The starting design is a nanobody modelled against a zinc ribbon domain-containing protein from a Thorarchaeota archaeon.

Target sequence: MTNCPICGRDKQDQFCSYHQTAFDNLKKMHTTWENAAGLSWEDYLDKISDLENTGRWIREVIEFITQQDGL

Starting nanobody: DVQLVESGGGLVQPGGSLRLSCAASGFISSIALLGWFRQAPGKEREFIGSIWWLDDSPFYAVSEKGRFTISRDNSKNTLYLQMNSLRPEDTAVYYCAAQVNVSDYTLYNYWGQGTLVTVSS

Backbone model:
């Protein structure tokens, strides 16, 4: 597959450049706060998606992840 | 952007208590997480605990053994760190930190300047 599974643009890695930037940022930001806290990826994503001001690309990546695995 | 200002640090005897404050200002409606870290001389920065901004749910480092309590003053947008039974190894600069939604595809960690806590007889 050469296309982003969320939007159909060309992939950078797993996603297009916009969704890939959001995905990589979410992972990096989760790691900063998770390492010693036991903060689950699922809980982190749910809480971030509930914010009023969550960015479009971030929200779309979260929706894709949570729909795919039911996490 | 968000500004974080810590206060309440100082010199305290072993077994003593201190309460640290972190005042958040700026675009605080975009904050997702607000928490406390510390860094002792020559050591890596260490997570202490945090709250979720929206529902005020605290969580702590797995290594934390209940001596420290995080709370929030909703009316003043101030986060507190209550530290009890202080020990010399708690000597560190304590930082307030916030994770903030800053763009359509980026969250970012903001840090205060830190407040020094020294535990010594």
């Amino acid at each position: 597959m050469t296309n982003c599974p969320i939007c159909g643009r060309d992939k950078q890695d797993q996603f297009c450049s916009y969704h890939q930037t959001a995905f990589d940022n979410l992972k990096k930001m989760h790691t900063t706060w998770e390492n010693a806290a036991g903060l689950s990826w699922e809980d982190y994503l749910d809480k971030i998606s509930d914010l009023e001001n969550t960015g479009r690309w971030i929200r779309e990546v979260i929706e894709f992840i949570t729909q795919q695995d039911g996490l | 952007d968000v500004q974080l200002v810590e206060s309440g640090g100082g010199l305290v005897q072993p077994g003593g208590s201190l309460r640290l404050s972190c005042a958040a200002s700026g675009f605080i409606s975009s904050i997702a997480l607000l928490g406390w870290f510390r860094q002792a001389p020559g050591k890596e920065r260490e997570f202490i605990g945090s709250i979720w901004w929206l529902d005020d749910s605290p969580f702590y480092a797995v290594s934390e053994k209940g001596r420290f309590t995080i709370s929030r003053d909703n009316s003043k947008n101030t986060l507190y760190l209550q530290m009890n039974s202080l020990r010399p190894e708690d000597t560190a600069v304590y930082y307030c930190a916030a994770q903030v939604n800053v763009s359509d595809y980026t969250l970012y960690n903001y840090w205060g300047q830190g407040t020094l806590v020294t535990v010594s007889s």

Numbering runs sequentially along each chain, and residues belong to the binder unless labelled as the target's. The nanobody sits on a mostly helical surface, with Leu33, Phe37, Phe47, Ser50, Ala97 and Gln99 gathered around target Trp33. In CDR2, Trp52 rests against target Leu39, Tyr44 and Lys47, and Asp55 forms a salt bridge with that lysine. CDR3 extends across target Asn25 and Met29 and pairs with the backbone of target Arg56 to Ile58. All structures and effects on binding are a prediction model's plausible estimates, not measurements. Each step mutates the best design so far, called the parent sequence.

The first step is Trp52Ile/Leu107Tyr. Besides the CDR2 tryptophan, it replaces a CDR3 leucine that touches target Met29 and Ile48 and bonds through its backbone to target Asn25. The variant is predicted to bind far more loosely than the parent sequence and is dropped. No reliable pose emerges; lost surface at 52 or crowding at 107 could be responsible.

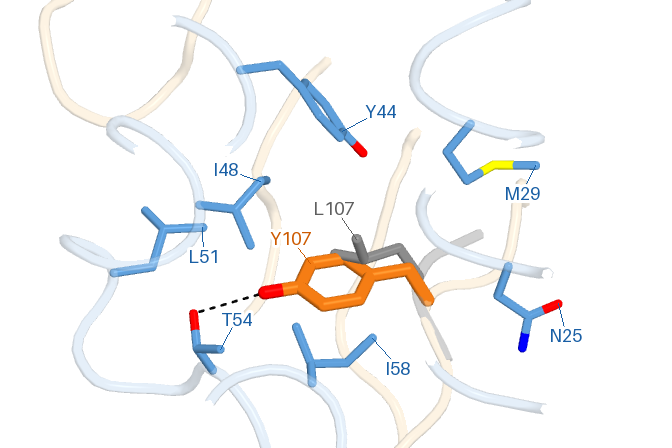
Leu107Tyr is shown near target Asn25, Met29 and Ile48, with the old side chain gray, the new one orange and target residues blue. Dashes in these pictures mark polar contacts in a single prediction; the text follows the consensus of the predictions, so the two can differ.

Ala97Asn/Gln99Trp alters two CDR3 neighbours of target Trp33; the glutamine also hydrogen-bonds to target Tyr44 and the backbone of target Met29. The modelled complex appears much less stable, so the parent sequence stays. The binder cannot be placed with confidence, perhaps because tryptophan is too bulky here or asparagine too polar.

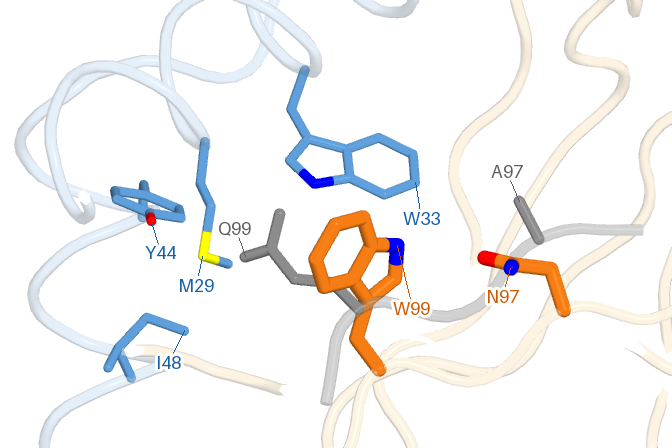
Ala97Asn/Gln99Trp is shown with target Met29, Trp33, Tyr44 and Ile48.

Ala97Met/Gln99Leu replaces the same pair beside target Trp33, again removing the glutamine's hydrogen bonds. This binder is predicted to outbind the parent sequence and takes its place. Met97 lies against target Trp33, and Leu99 against target Met29, Trp33 and Tyr44. Aliphatic side chains probably suit this hydrophobic patch, though the two contributions cannot be separated.

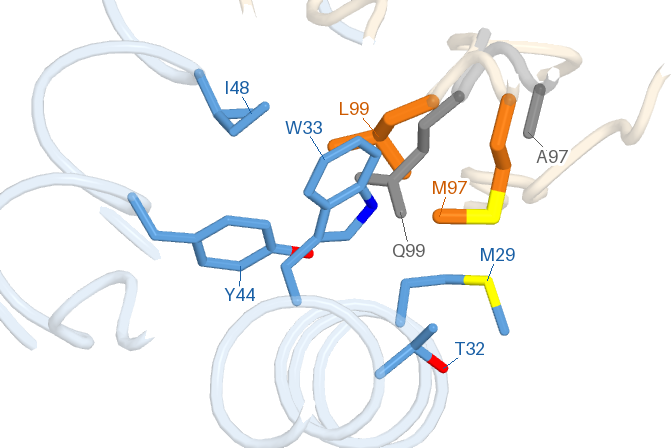
Ala97Met/Gln99Leu appears beside target Met29, Thr32, Trp33 and Tyr44.

Leu33Tyr/Leu54Tyr changes a CDR1 leucine on target Trp33 and a CDR2 leucine on target Asp50. Against the parent sequence the prediction is worse, and neither mutation is kept. Tyr33 reaches target Trp33 and Lys47, but Tyr54 only grazes target Leu51, and Trp52 leaves target Leu39. The larger rings may disturb the packing around Trp52.

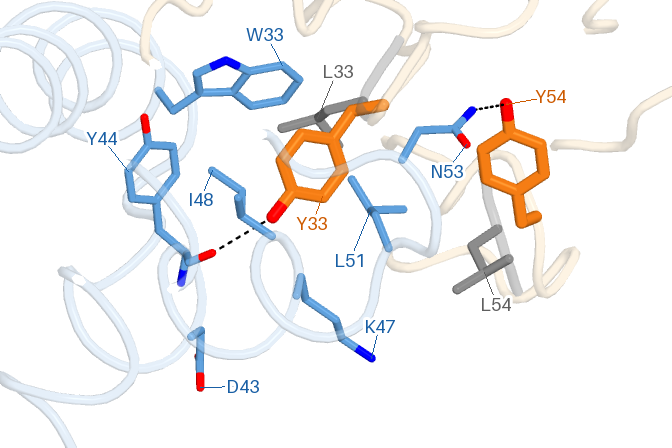
Leu33Tyr/Leu54Tyr is drawn with target Trp33, Lys47 and Leu51.

Leu99Trp/Leu107Tyr replaces two leucines on target Met29; the first also meets target Trp33 and Tyr44, the second target Asn25 and Ile58. With these in place, predicted binding falls far short of the parent sequence, which stays. Trp99 trades target Trp33 for target Ile48, Tyr107 loses the backbone bond to target Asn25, and Phe37 loses its packing. The rings likely force the binder to sit differently.

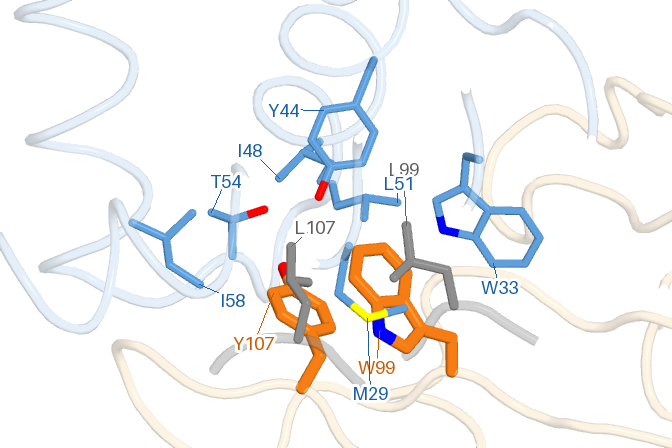
Leu99Trp/Leu107Tyr is shown among target Met29, Trp33, Tyr44, Ile48 and Ile58.

Leu107Lys/Asn109Met changes the leucine on target Met29 and Ile58, and an asparagine hydrogen-bonded to target Trp33. The expected effect is much weaker binding, and the pair is discarded. No dependable pose is found. Burying a charge among hydrophobic residues is a plausible cost, as is losing the hydrogen bond.

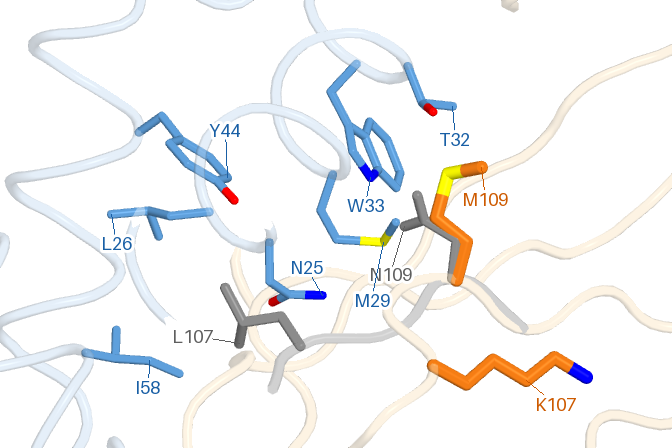
Leu107Lys/Asn109Met is laid onto the parent's pose beside target Asn25, Met29, Trp33 and Ile58.

Ser57Gly/Leu99Phe alters a CDR2 serine with no lasting contact and the leucine on target Met29, Trp33 and Tyr44. The binder is predicted to be far looser than the parent sequence and is set aside. Its placement is uncertain, but phenylalanine, like tryptophan, may be too large at 99, and glycine may loosen CDR2.

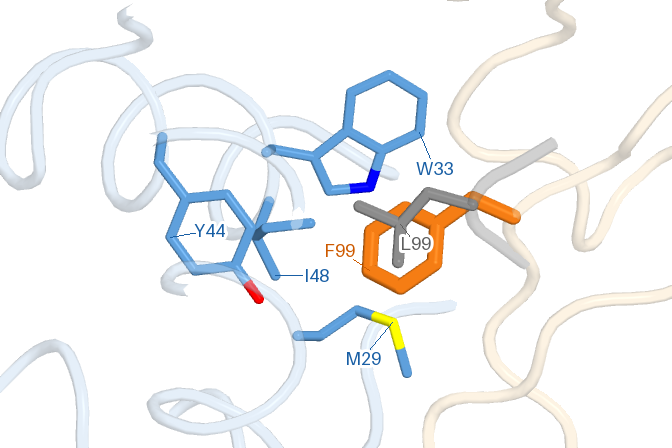
Leu99Phe appears with target Met29, Trp33, Tyr44 and Ile48.

Asn101Phe/Tyr105Leu changes CDR3 where the asparagine touches target Thr54 and the tyrosine covers target Thr21, Ala22 and Trp57. The modelled complex appears more stable, and this variant becomes the parent sequence. Phe101 nestles among target Ile48, Leu51, Asn53, Thr54 and Ile58, while Leu105 meets target Tyr18, Thr21 and Trp57. The ring seems to fill a hydrophobic hollow, although either mutation may contribute.

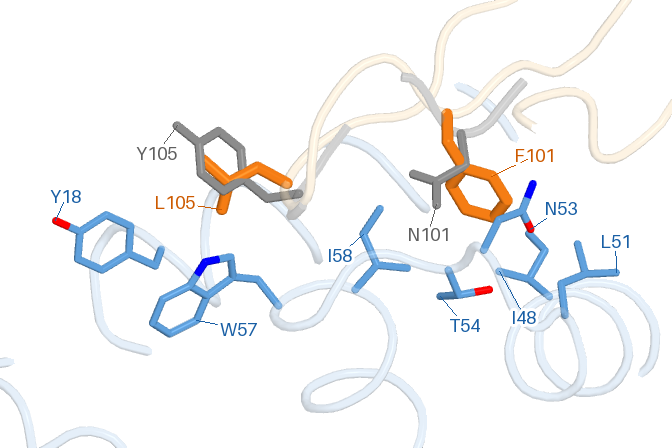
Asn101Phe/Tyr105Leu is drawn with target Tyr18, Ile48, Leu51, Thr54, Trp57 and Ile58.

Trp52Tyr/Met97Thr replaces the tryptophan now spanning target Leu39, Tyr44, Lys47 and Ile48, and the methionine on target Trp33. The binder is predicted to underperform the parent sequence and is dropped. Tyr52 retains only target Lys47, and Thr97 scarcely reaches target Trp33, suggesting that the smaller side chains bury too little surface.

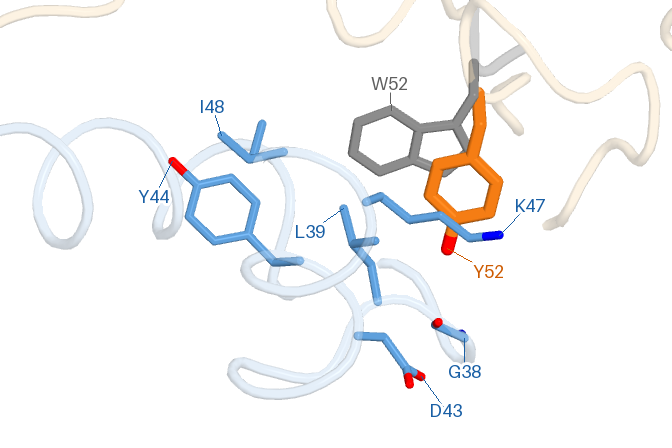
Trp52Tyr is shown beside target Leu39, Tyr44, Lys47 and Ile48.

Ser30Ala/Leu33Gly trims a CDR1 serine that brushes target Asn53 and the leucine on target Trp33. The computed result is worse, so the parent sequence stands. Neither new residue holds a contact, and Phe37 leaves target Trp33 while Trp52 moves onto it. Removing the leucine probably opens a gap in this cluster.

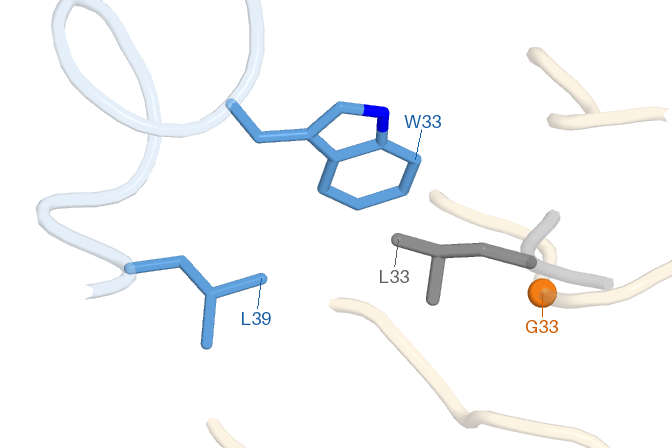
Leu33Gly appears with target Trp33 and Leu39.

Ser103Val/Leu105Phe changes a serine just touching target Ile58 and the leucine on target Tyr18, Thr21 and Trp57. With both in place, the binder roughly matches the parent sequence in predicted binding and does not replace it. Val103 has no lasting partner, and Phe105 lies against target Asn53 and Gly55 instead. Gains and losses apparently balance.

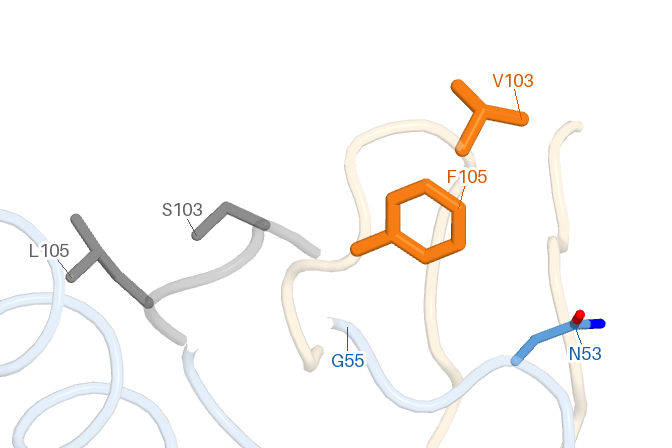
Ser103Val/Leu105Phe is shown near target Asn53 and Gly55, with the old binder laid onto the new pose.

Ile31Asn/Asp104His replaces an isoleucine grazing target Asn53 and an aspartate against target Gly55. Binding is expected to weaken, and the parent sequence is retained. Asn31 bonds to the backbone of target Glu52, and His104 pairs backbones with target Trp57. However, Trp52 and Leu54 lose target Leu39 and Leu51, and Ser29 loses a bond to target Asn53, which may outweigh those gains.

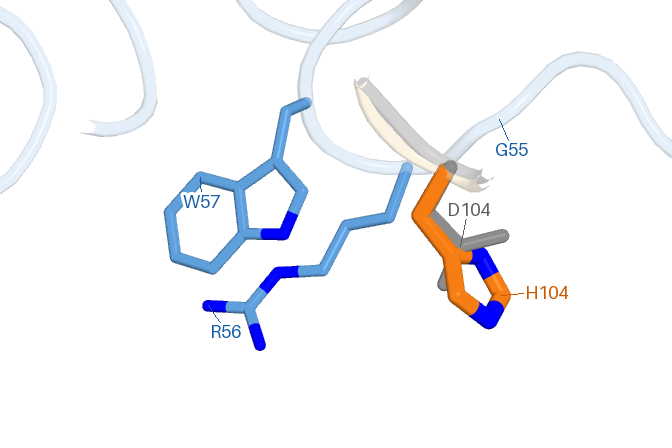
Asp104His is drawn beside target Gly55, Arg56 and Trp57.

Met97Ala/Leu107Met alters the methionine on target Trp33 and the leucine now touching target Leu26 and Ile58. Predicted binding is far looser than for the parent sequence, which stays. Ala97 still meets target Trp33. Met107 touches target Asn25 and Met29 but lacks the leucine's backbone bond, and Leu105 leaves target Tyr18 and Trp57. This suggests a shift in CDR3.

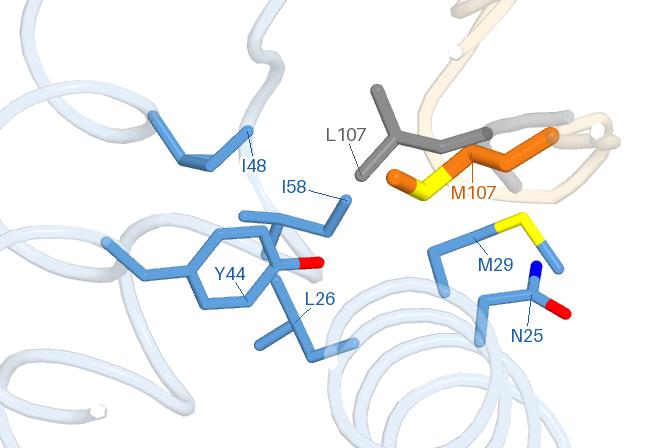
Leu107Met is shown among target Asn25, Leu26, Met29 and Ile58.

Ser57Phe/Leu99Glu changes a serine skimming target Lys47 and the leucine on target Met29 and Trp33. The modelled complex appears about as stable as before, and the parent sequence is unchanged. Phe57 finds no steady partner, while Glu99 touches target Met29 and hydrogen-bonds to target Trp33 and Tyr44. These bonds may repay the cost of burying a carboxylate.

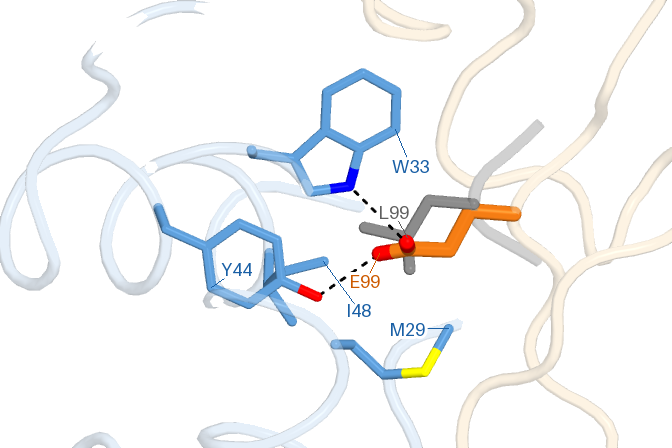
Leu99Glu appears with target Met29, Trp33 and Tyr44.

Leu33Lys/Asp104Trp replaces the residues lying on target Trp33 and Gly55, respectively. The binder is predicted to trail the parent sequence by a wide margin and is discarded. With no trustworthy pose, the cause is conjecture: a charge in the hydrophobic cluster, or a bulky ring where the backbones approach.

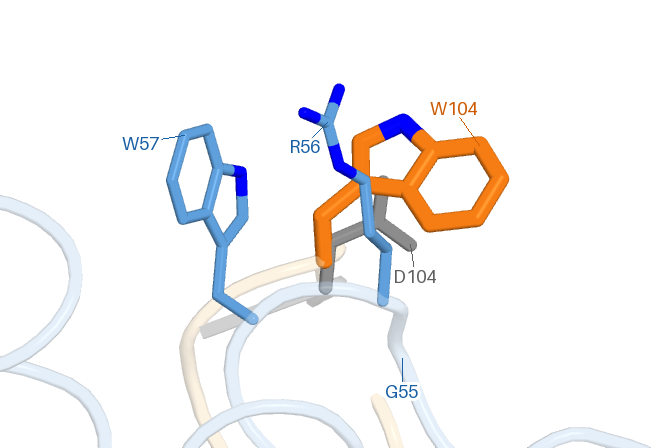
Asp104Trp is drawn with target Gly55, Arg56 and Trp57.

Ala32Arg/Leu33Tyr enlarges an alanine that brushes target Leu51 and the leucine on target Trp33. Relative to the parent sequence the prediction is far worse, and neither is kept. No pose is secure enough to explain this, although crowding at CDR1 is possible.

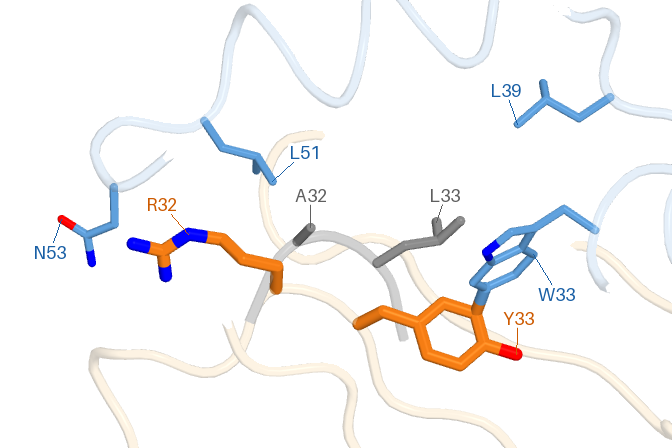
Ala32Arg/Leu33Tyr is shown near target Trp33, Leu39, Leu51 and Asn53.

Met97Ala/Ser103Asp changes the methionine on target Trp33 and the serine at the edge of target Ile58. So mutated, the binder is predicted to underperform, and the parent sequence stands. Both new residues keep the same partners, so the contacts explain little. Alanine may simply cover less of the tryptophan, or the added charge may be unfavourable.

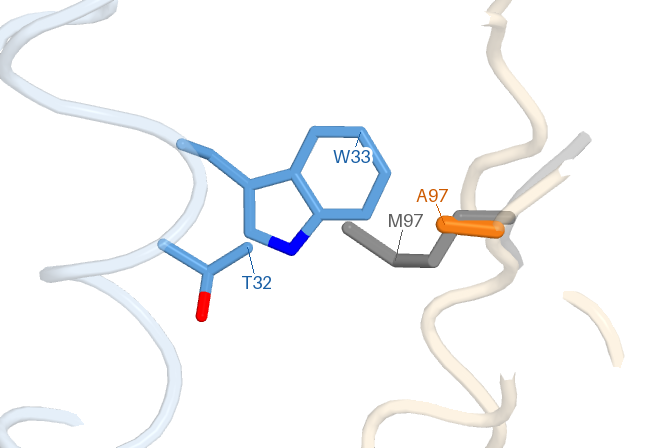
Met97Ala appears beside target Thr32 and Trp33.

Leu34Met/Phe59Trp replaces a CDR1 leucine with no lasting contact and a CDR2 phenylalanine that just reaches target Ala37. Binding is expected to strengthen, and the variant becomes the parent sequence. Met34 lightly touches target Trp33, Trp59 rests on target Leu39, and Met97 gains target Thr32. Together the mutations probably extend the hydrophobic packing.

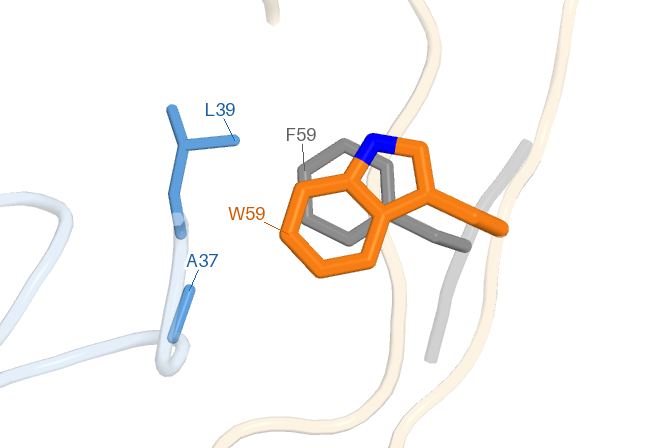
Phe59Trp is drawn with target Ala37 and Leu39.

Leu107Met/Asn109Tyr changes the leucine engaging target Asn25 and Ile58, and the asparagine engaging target Met29, Thr32 and Trp33. The binder is predicted to be far looser than the parent sequence and is dropped. Met107 keeps the backbone bond but exchanges target Ile58 for target Leu26 and Met29. Tyr109 touches target Trp33 without bonding to it, and Leu99 loses that residue. Either mutation could be unsettling CDR3.

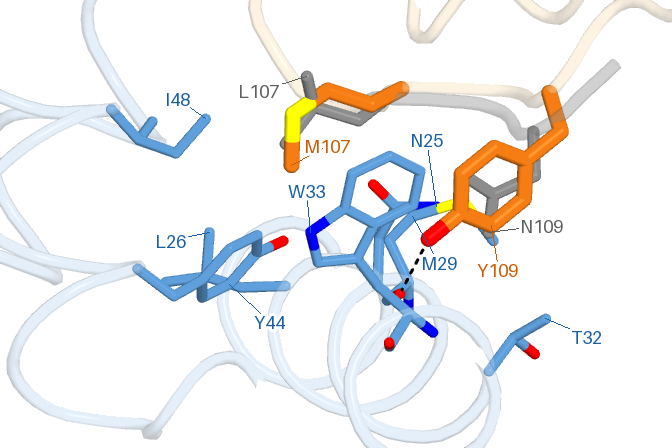
Leu107Met/Asn109Tyr is shown among target Asn25, Leu26, Met29, Thr32 and Trp33.

The best design overall carries Leu34Met/Phe59Trp/Ala97Met/Gln99Leu/Asn101Phe/Tyr105Leu. It has a confidently modelled interface and is predicted to bind far better than the starting design.

Final sequence: DVQLVESGGGLVQPGGSLRLSCAASGFISSIALMGWFRQAPGKEREFIGSIWWLDDSPWYAVSEKGRFTISRDNSKNTLYLQMNSLRPEDTAVYYCMALVFVSDLTLYNYWGQGTLVTVSS

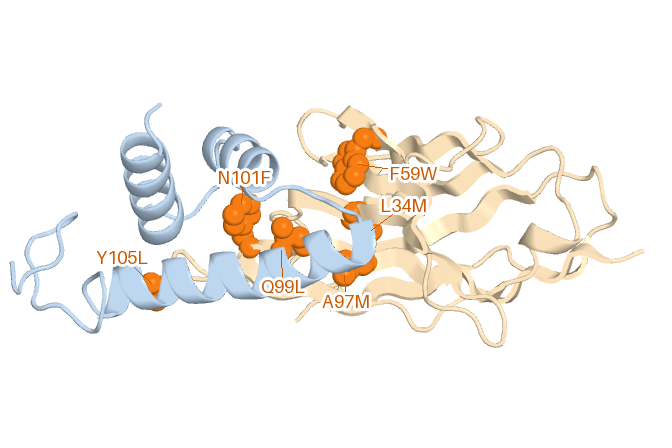
The whole final complex shows the target in pale blue and the binder in pale orange, with side chains that differ from the start as orange spheres.

Because the mutations come in pairs, the preference at any single position is an inference. The predictions favour a hydrophobic enclosure for target Trp33, built from Leu33, Phe37, Met97 and a medium-sized residue at 99, where leucine serves and a hydrogen-bonded glutamate seems tolerated. They also favour large aromatics over the adjoining surface: Trp52 and Trp59 around target Leu39, and Phe101 among target Ile48, Leu51 and Ile58. Leu105 adds packing on target Trp57, though that position appears more permissive. Polar anchors complete the interface, with Asp55 paired to target Lys47, Asn109 bonded to target Met29 and Trp33, the Asp104 backbone to target Trp57 and Ile58, and the Leu107 backbone to target Asn25.

The same predictions argue against aromatics at 99, shorter side chains at 52 and 97, rings at 104, and replacing Leu33 or Asn109. Above all they favour keeping leucine at 107, since every variant with tyrosine, lysine or methionine there is predicted to bind far more weakly.